# A helical minibinder against a DUF7673 protein

The target is a DUF7673 domain-containing protein from Burkholderiaceae, and the sequence used may be just one domain of it.

Target sequence: MQQQLMLTSEREALSRLLEFAMHRHSHQASRVANFLLAWWDPEKYGRFDLLDAWALDEGIRKDMVTVFDLVSHIASYPDTLGYKEQFLSLVRHHRHGVSE

The site includes the target's N-terminus, an aromatic and charged patch from W40 to K44, and a stretch of helix and loop from H73 to E85. The binder is a 79-residue design with three helices.

Starting binder: SLDVLSKEDQEAVAKIKRLYEEIEAAFKAGDNAAFYKLFQEYKEEQRKLRERLSSEQSLMVGLALQPLMVRIQQMAKAL

Predicted complex (target, then binder):
């Protein structure tokens, strides 16, 4: 139901970014987490520094462009799209010590 | 149905809907400063509610409120 709001390409791009960030502690993984969490709750988890894009692999940047476009029109938080648990996992992985 | 939410959470949804009405009123009045201030409050109240909700409840509430966010974004583009 909630996935009906997303194109297949959008869902796939978001899934790749989540998979990349949830299973790594690299600087690129941290920057991807910053990007995704800025959508979910920028007040609590921070903003995304646009210049971090200079230090991201092309495939990651293209997926982020796809997800940025999704965010720009979907008018929904990840919770509404069915991603609450994955984003909570991302918080646990990259935001050690931040309360919910 | 939002009737399955706790009383506290139903009241939070009602508050968010009241904030929406105030946002719309500020837009119609051309009061840009009030519009943006109320929109920040709207987002903050949604944030606080989502922190209390289960994943299933977040889906339900998010779907119910999504049309209001669409309308707010349309108003913001027209300012």
């Amino acid at each position: 139901m909630q996935q009906q709001l997303m194109l297949t390409s959008e869902r796939e791009a978001l899934s790749r970014l989540l998979e990349f960030a949830m299973h790594r502690h690299s600087h690129q993984a941290s920057r991807v987490a910053n990007f995704l969490l800025a959508w979910w709750d920028p007040e609590k988890y921070g903003r995304f520094d646009l210049l971090d894009a200079w230090a991201l692999d092309e495939g990651i940047r293209k997926d982020m462009v796809t997800v940025f476009d999704l965010v720009s029109h979907i008018a929904s938080y990840p919770d509404t799209l069915g991603y609450k648990e994955q984003f909570l996992s991302l918080v646990r992985h990259h935001r050690h010590g931040v309360s919910e | 149905s939002l009737d399955v939410l706790s009383k506290e959470d139903q009241e939070a949804v009602a508050k968010i809907k009241r904030l929406y009405e105030e946002i719309e009123a500020a837009f119609k009045a051309g009061d840009n400063a009030a519009f943006y201030k109320l929109f920040q409050e709207y987002k903050e109240e949604q944030r606080k509610l989502r922190e209390r909700l289960s994943s299933e409840q977040s889906l339900m509430v998010g779907l119910a409120l999504q049309p209001l966010m669409v309308r707010i974004q349309q108003m913001a583009k027209a300012l």

Every structure and binding effect described here is computed, and nothing has been measured. Each candidate is compared with the baseline, the best design up to that point.

## Helix 3 and its neighbours

The first swap is L59V, in binder helix 3. The starting design has no reliable docking position, so L59 has no contacts to assign. Predicted affinity increases sharply, and this becomes the baseline. A defined complex appears, with V59 just grazing target Q2, D79, T80 and G82. Such light contact explains little, though the shorter side chain may let the helix settle closer.

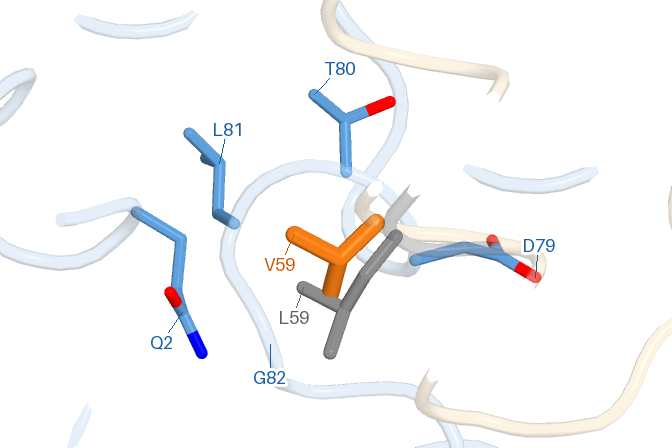
L59V near target Q2, D79, T80 and G82, with the old side chain gray, the new one orange and target residues blue. Each close-up shows one of several predicted models, with close polar atoms joined by dashes; the text goes by what most predictions agree on, which may be fewer bonds.

The next candidate combines F35K, S54T and Q66L. Binder F35 has no steady partner, S54 brushes target K84, and Q66 hydrogen-bonds to the backbone of target I74. Predicted binding is improved, and all three swaps are carried forward. K35 and T54 behave like their predecessors, but the binder shifts and L66 packs against target M1, Q4 and L5. Binder Y20, F39 and Y42 gather around target A75, while contacts with target D79, T80 and K84 are lost. Leucine suits the greasy N-terminus, but no swap can be credited alone.

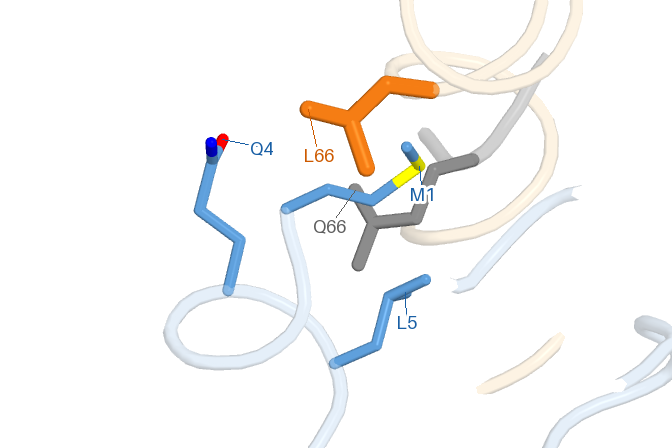
Q66L beside target M1, Q4 and L5, with the old binder laid onto the new pose.

## Helix 2, the loop and the charged patch

R50K alters a busy residue of helix 2. The arginine packs against target W40, D41, Y77 and D79, forms a salt bridge with D41, and hydrogen-bonds to the W40 backbone, while its own backbone bonds to target K84. The swap is predicted to be strongly deleterious, leaving no well-defined complex. Lysine keeps the charge, so arginine's reach and flat, hydrogen-bonding guanidinium probably matter.

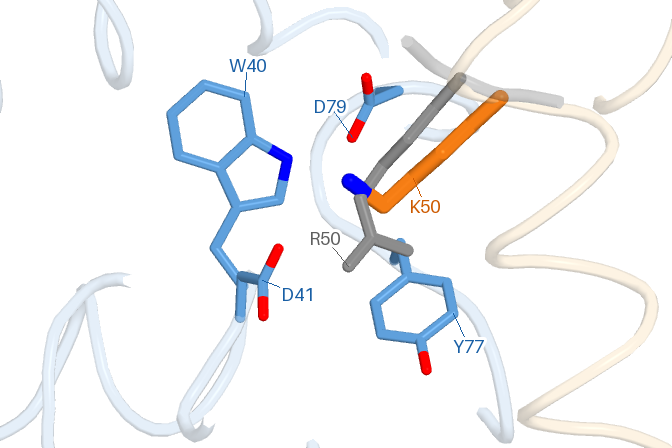
R50K among target W40, D41, Y77 and D79.

T54P sits in the binder loop between helices 2 and 3, where threonine only skims target K84. Predicted affinity decreases steeply, and the docking becomes uncertain. That faint contact hardly accounts for it; proline more likely distorts the turn.

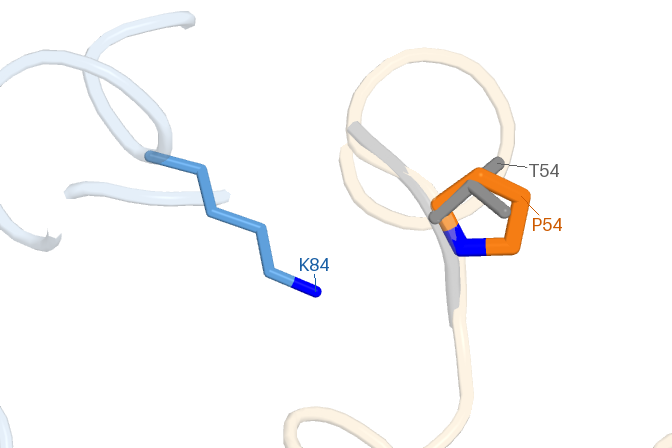
T54P next to target K84.

In helix 2, R47K replaces an arginine that lightly touches target D41 and E43. Predicted binding is essentially unchanged, and the baseline stays. K47 forms a salt bridge with D41, but binder R50 loses its packing on target W40, E51 its salt bridge with target K44, and V70 its packing on target L5. Gain and losses may cancel.

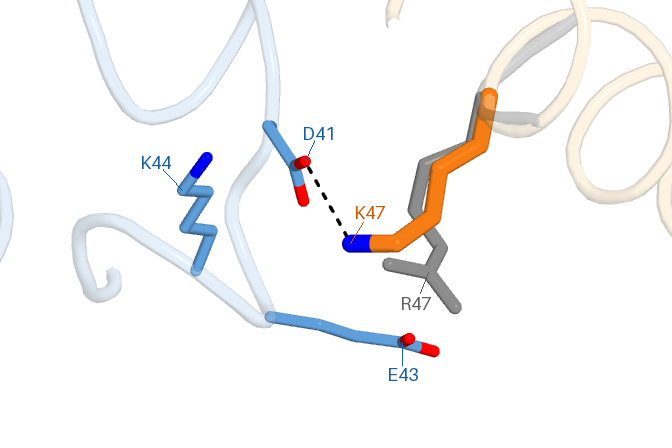
R47K facing target D41, E43 and K44.

L53A trims a loop residue whose backbone hydrogen-bonds to target K84. It is expected to hurt badly, with no dependable binding mode remaining. Alanine could make the same backbone bond, so the leucine's bulk presumably holds the loop in shape.

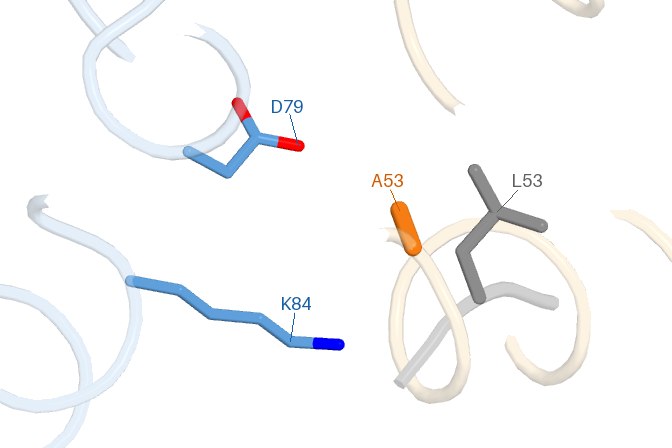
L53A near target D79 and K84.

## Around target H73 and A75

I72K, Q73M and A76S come together in helix 3. Binder I72 grazes target A75, and A76 rests on target H73. Binder Q73 packs against target L5 and H73, hydrogen-bonding to the backbone of the former and to the histidine. This candidate greatly underperforms in silico and has no clear placement. Methionine cannot reproduce the glutamine's hydrogen bonds, though the added polarity at 72 and 76 could also be responsible.

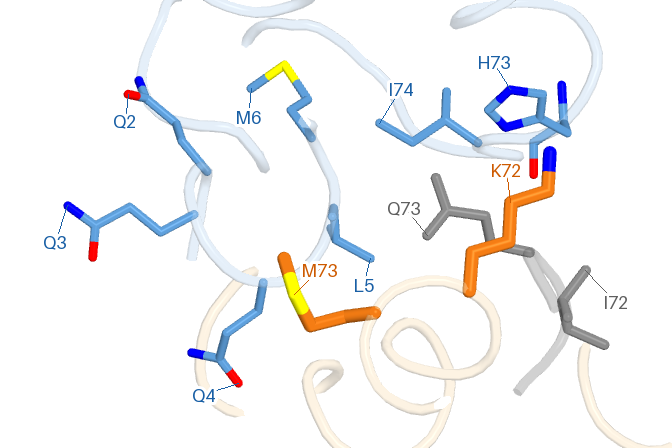
Q73M and I72K near target L5, H73 and I74, with the variant laid onto the earlier design's pose.

Y20F removes the hydroxyl from a helix 1 tyrosine that hydrogen-bonds to the backbone of target A75. The swap is predicted to be neutral and is not kept. F20 only brushes A75, and binder F39, R50 and S55 lose contacts with target A75, K84 and E85, respectively. The hydrogen bond appears dispensable.

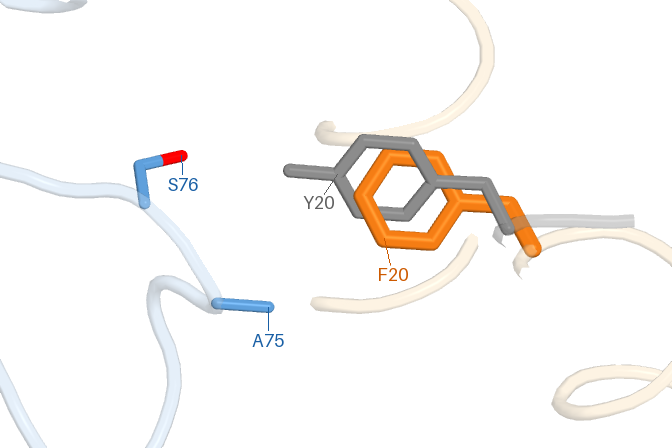
Y20F beside target A75 and S76.

## Helix 2 along target D41 and Y77

R47Q puts an uncharged side chain where the binder's arginine skims target D41 and E43. Predicted binding is greatly reduced, and no convincing complex forms. Since lysine is tolerated, positive charge near these carboxylates seems to matter more than the light contact suggests.

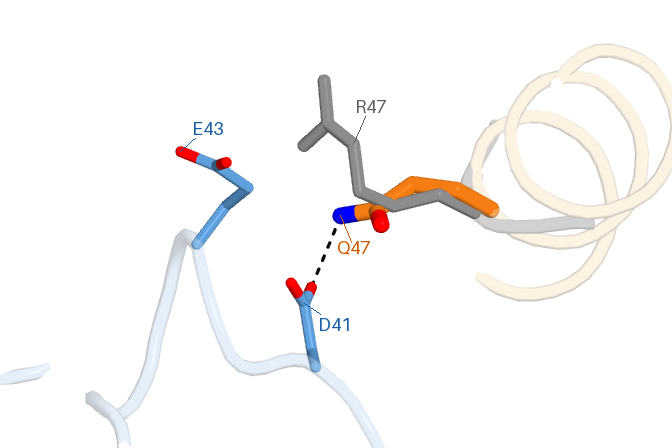
R47Q opposite target D41 and E43.

Y42D replaces a helix 2 tyrosine that hydrogen-bonds to the backbone of target A75 and packs against target Y77. Predicted affinity increases substantially, making this the baseline. D42 itself scarcely reaches Y77. Binder R50, however, gives up its Y77 packing, its bond to the W40 backbone and its D41 salt bridge, and pairs with target D79. Removing the ring may let helix 2 seat better, although the aspartate's own contacts do not explain the gain.

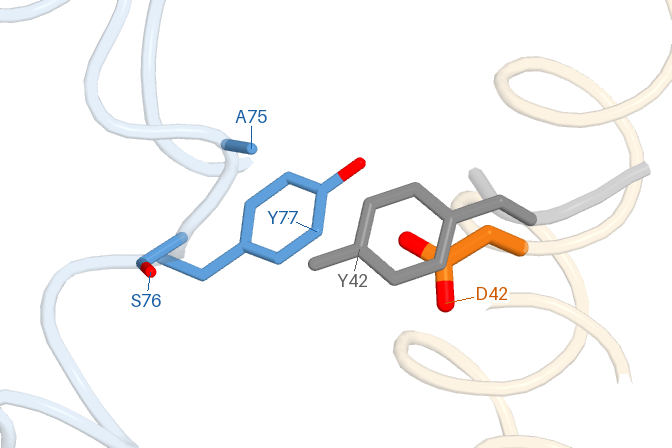
Y42D beside target A75, S76 and Y77.

R50A truncates the binder arginine that now packs on target W40 and D79, forms a salt bridge with D79, and bonds through its backbone to K84. The swap is predicted to be deleterious. A50 keeps only the backbone bond; binder D42 gains a hydrogen bond to target Y77, and R47 loses its D41 salt bridge. The missing packing and ion pairs likely explain the cost. The complex survives, unlike with lysine, but the baselines differ.

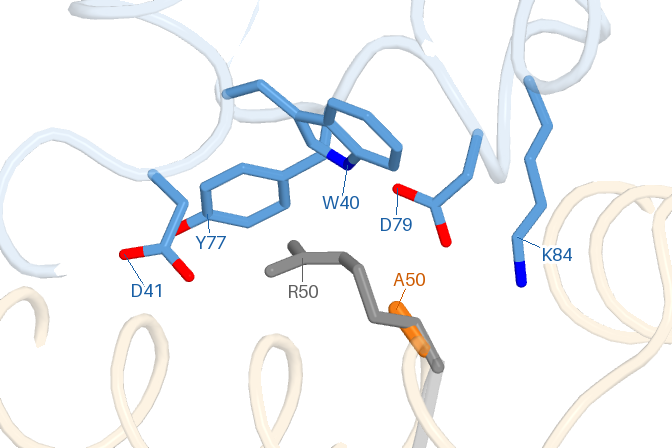
R50A among target W40, D41, Y77, D79 and K84.

## Across the binding face

Another candidate joins R47E, G62N and K77V. In this baseline, binder R47 packs on target D41 and forms salt bridges with D41 and E43. In helix 3, G62 grazes target M1 and T80, and K77 lies against target H73. Predicted affinity decreases markedly, and the binder has no settled position. Glutamate facing an acidic patch is the obvious suspect, but the swaps are not separated.

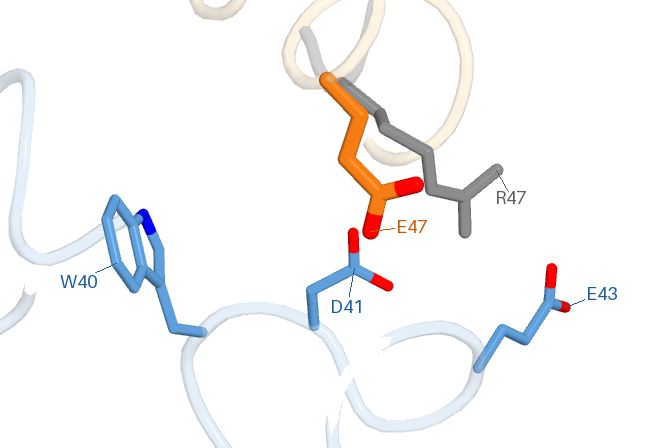
R47E near target W40, D41 and E43, with the variant laid onto the earlier design's pose.

Q46W, S55R and Q73N span helices 2 and 3. Binder Q46 packs on target Y77, and S55 on target K84 and E85. Binder Q73 retains its hydrogen bonds and packs against target L5, H73 and I74. The combination is expected to hurt considerably, and the docking is again unresolved. Tryptophan and arginine may crowd their sites, or asparagine may fall short of the glutamine's partners.

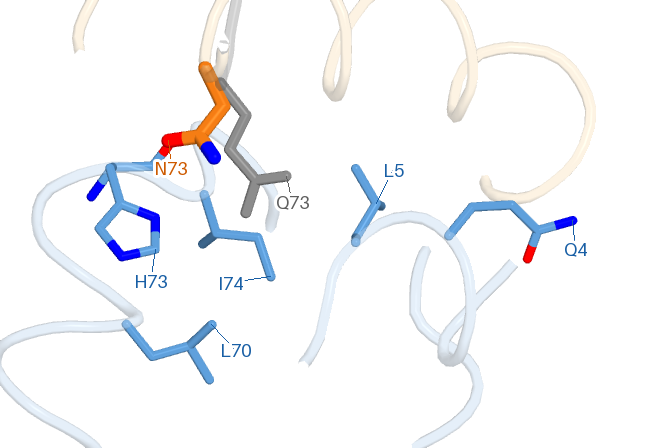
Q73N near target L5, H73 and I74, with the variant laid onto the earlier design's pose.

Y20V removes the helix 1 ring along with its hydrogen bond to the backbone of target A75. Predicted binding is heavily reduced. V20 makes no steady target contact, and binder R47 loses its salt bridge with target D41. Given that phenylalanine is neutral on the earlier baseline, the ring's bulk probably matters, perhaps by bracing the binder's helices.

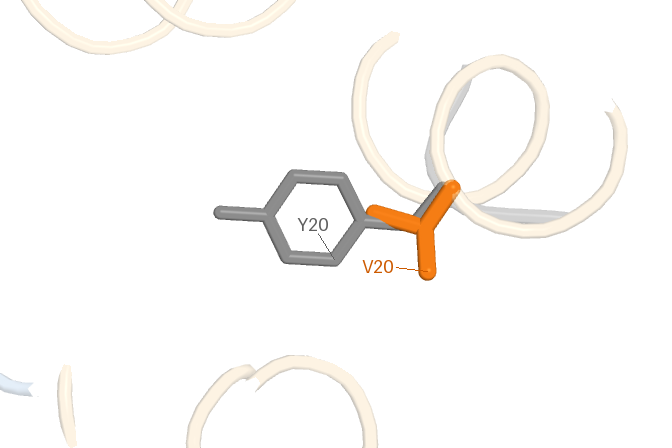
Y20V, with the old binder laid onto the new pose and no target residue close enough to draw.

K43I changes a helix 2 lysine that lies against target Y77. The candidate underperforms in silico by a wide margin, with no trustworthy complex. A long, flexible side chain may drape over the ring as branched isoleucine cannot, and the lost charge could also contribute.

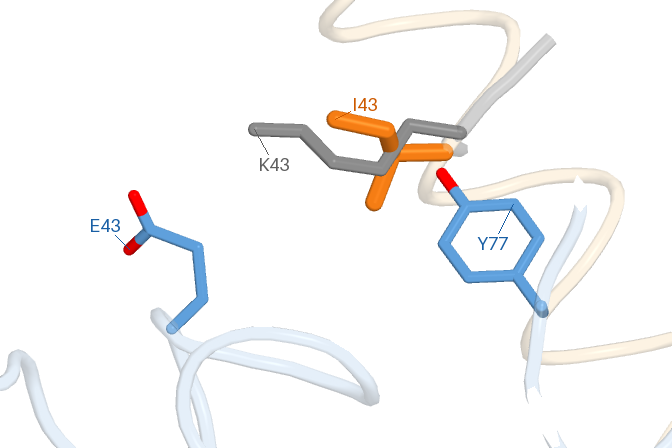
K43I near target E43 and Y77.

R47Y, L53F and Q73R are tried together. Binder R47 pairs with target D41 and E43, the L53 backbone bonds to target K84, and Q73 packs and hydrogen-bonds around target L5, H73 and I74. Predicted affinity decreases, so the baseline stands. Y47 packs on D41 without salt bridges, and F53 keeps the backbone bond. R73 retains the L5 backbone bond and gains a salt bridge with target E10, but loses the H73 hydrogen bond and L5 packing. Binder R50 regains its bonds to target W40 and D41, and V61 packs on target T80. These gains apparently fail to offset the losses, though no single swap can be blamed.

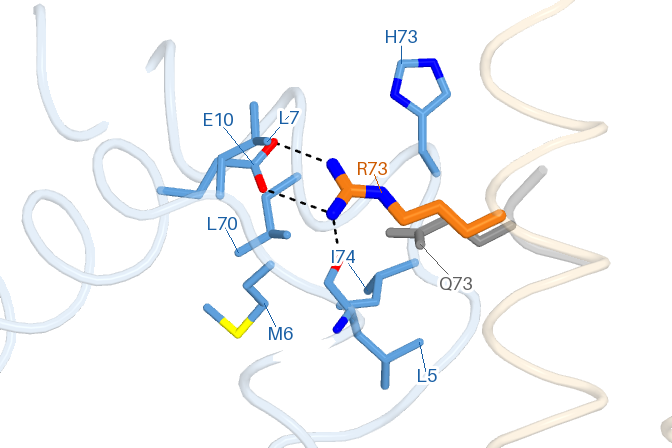
Q73R among target L5, E10, H73 and I74.

## The resulting interface

The best design is the Y42D candidate, which also carries L59V, F35K, S54T and Q66L. Its modelled interface is well defined, and its predicted binding is greatly improved over the start.

Final binder: SLDVLSKEDQEAVAKIKRLYEEIEAAFKAGDNAAKYKLFQEDKEEQRKLRERLTSEQSVMVGLALLPLMVRIQQMAKAL

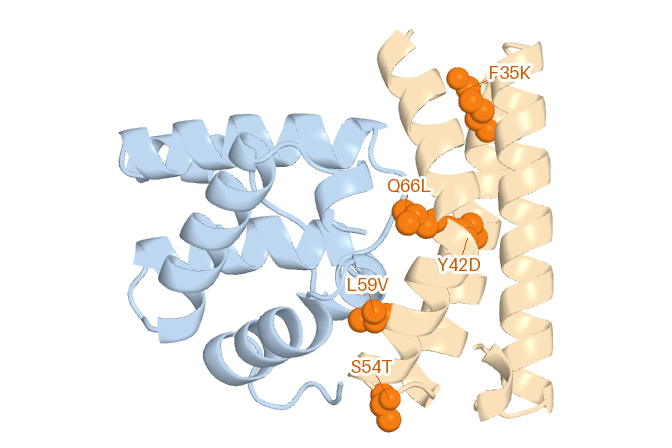
The whole final complex, with the target pale blue, the binder pale orange and side chains that differ from the start as orange spheres.

The predictions favor a helix 2 that complements the target's charges: a positive residue at 47 for D41 and E43, and arginine at 50 for W40 and D79. Binder E51 pairs with target K44, while K43 and Q46 cover target Y77, with aspartate preferred to tyrosine at 42. Near target A75, binder F39 supplies packing and position 20 seems to need an aromatic ring.

On helix 3, the predictions favor valine over leucine at 59. Hydrophobic binder L63, L66 and M69 cover the target's N-terminus, Q73 bonds to target L5 and H73, and A76 and K77 lean on that histidine. These contacts are worth preserving, although none is tested alone. Near target K84, the loop appears to need a bulky residue at 53.

The swaps to avoid, by these predictions, are proline at 54, small side chains at 20 and 53, isoleucine at 43, loss of positive charge at 47, and lysine or alanine at 50.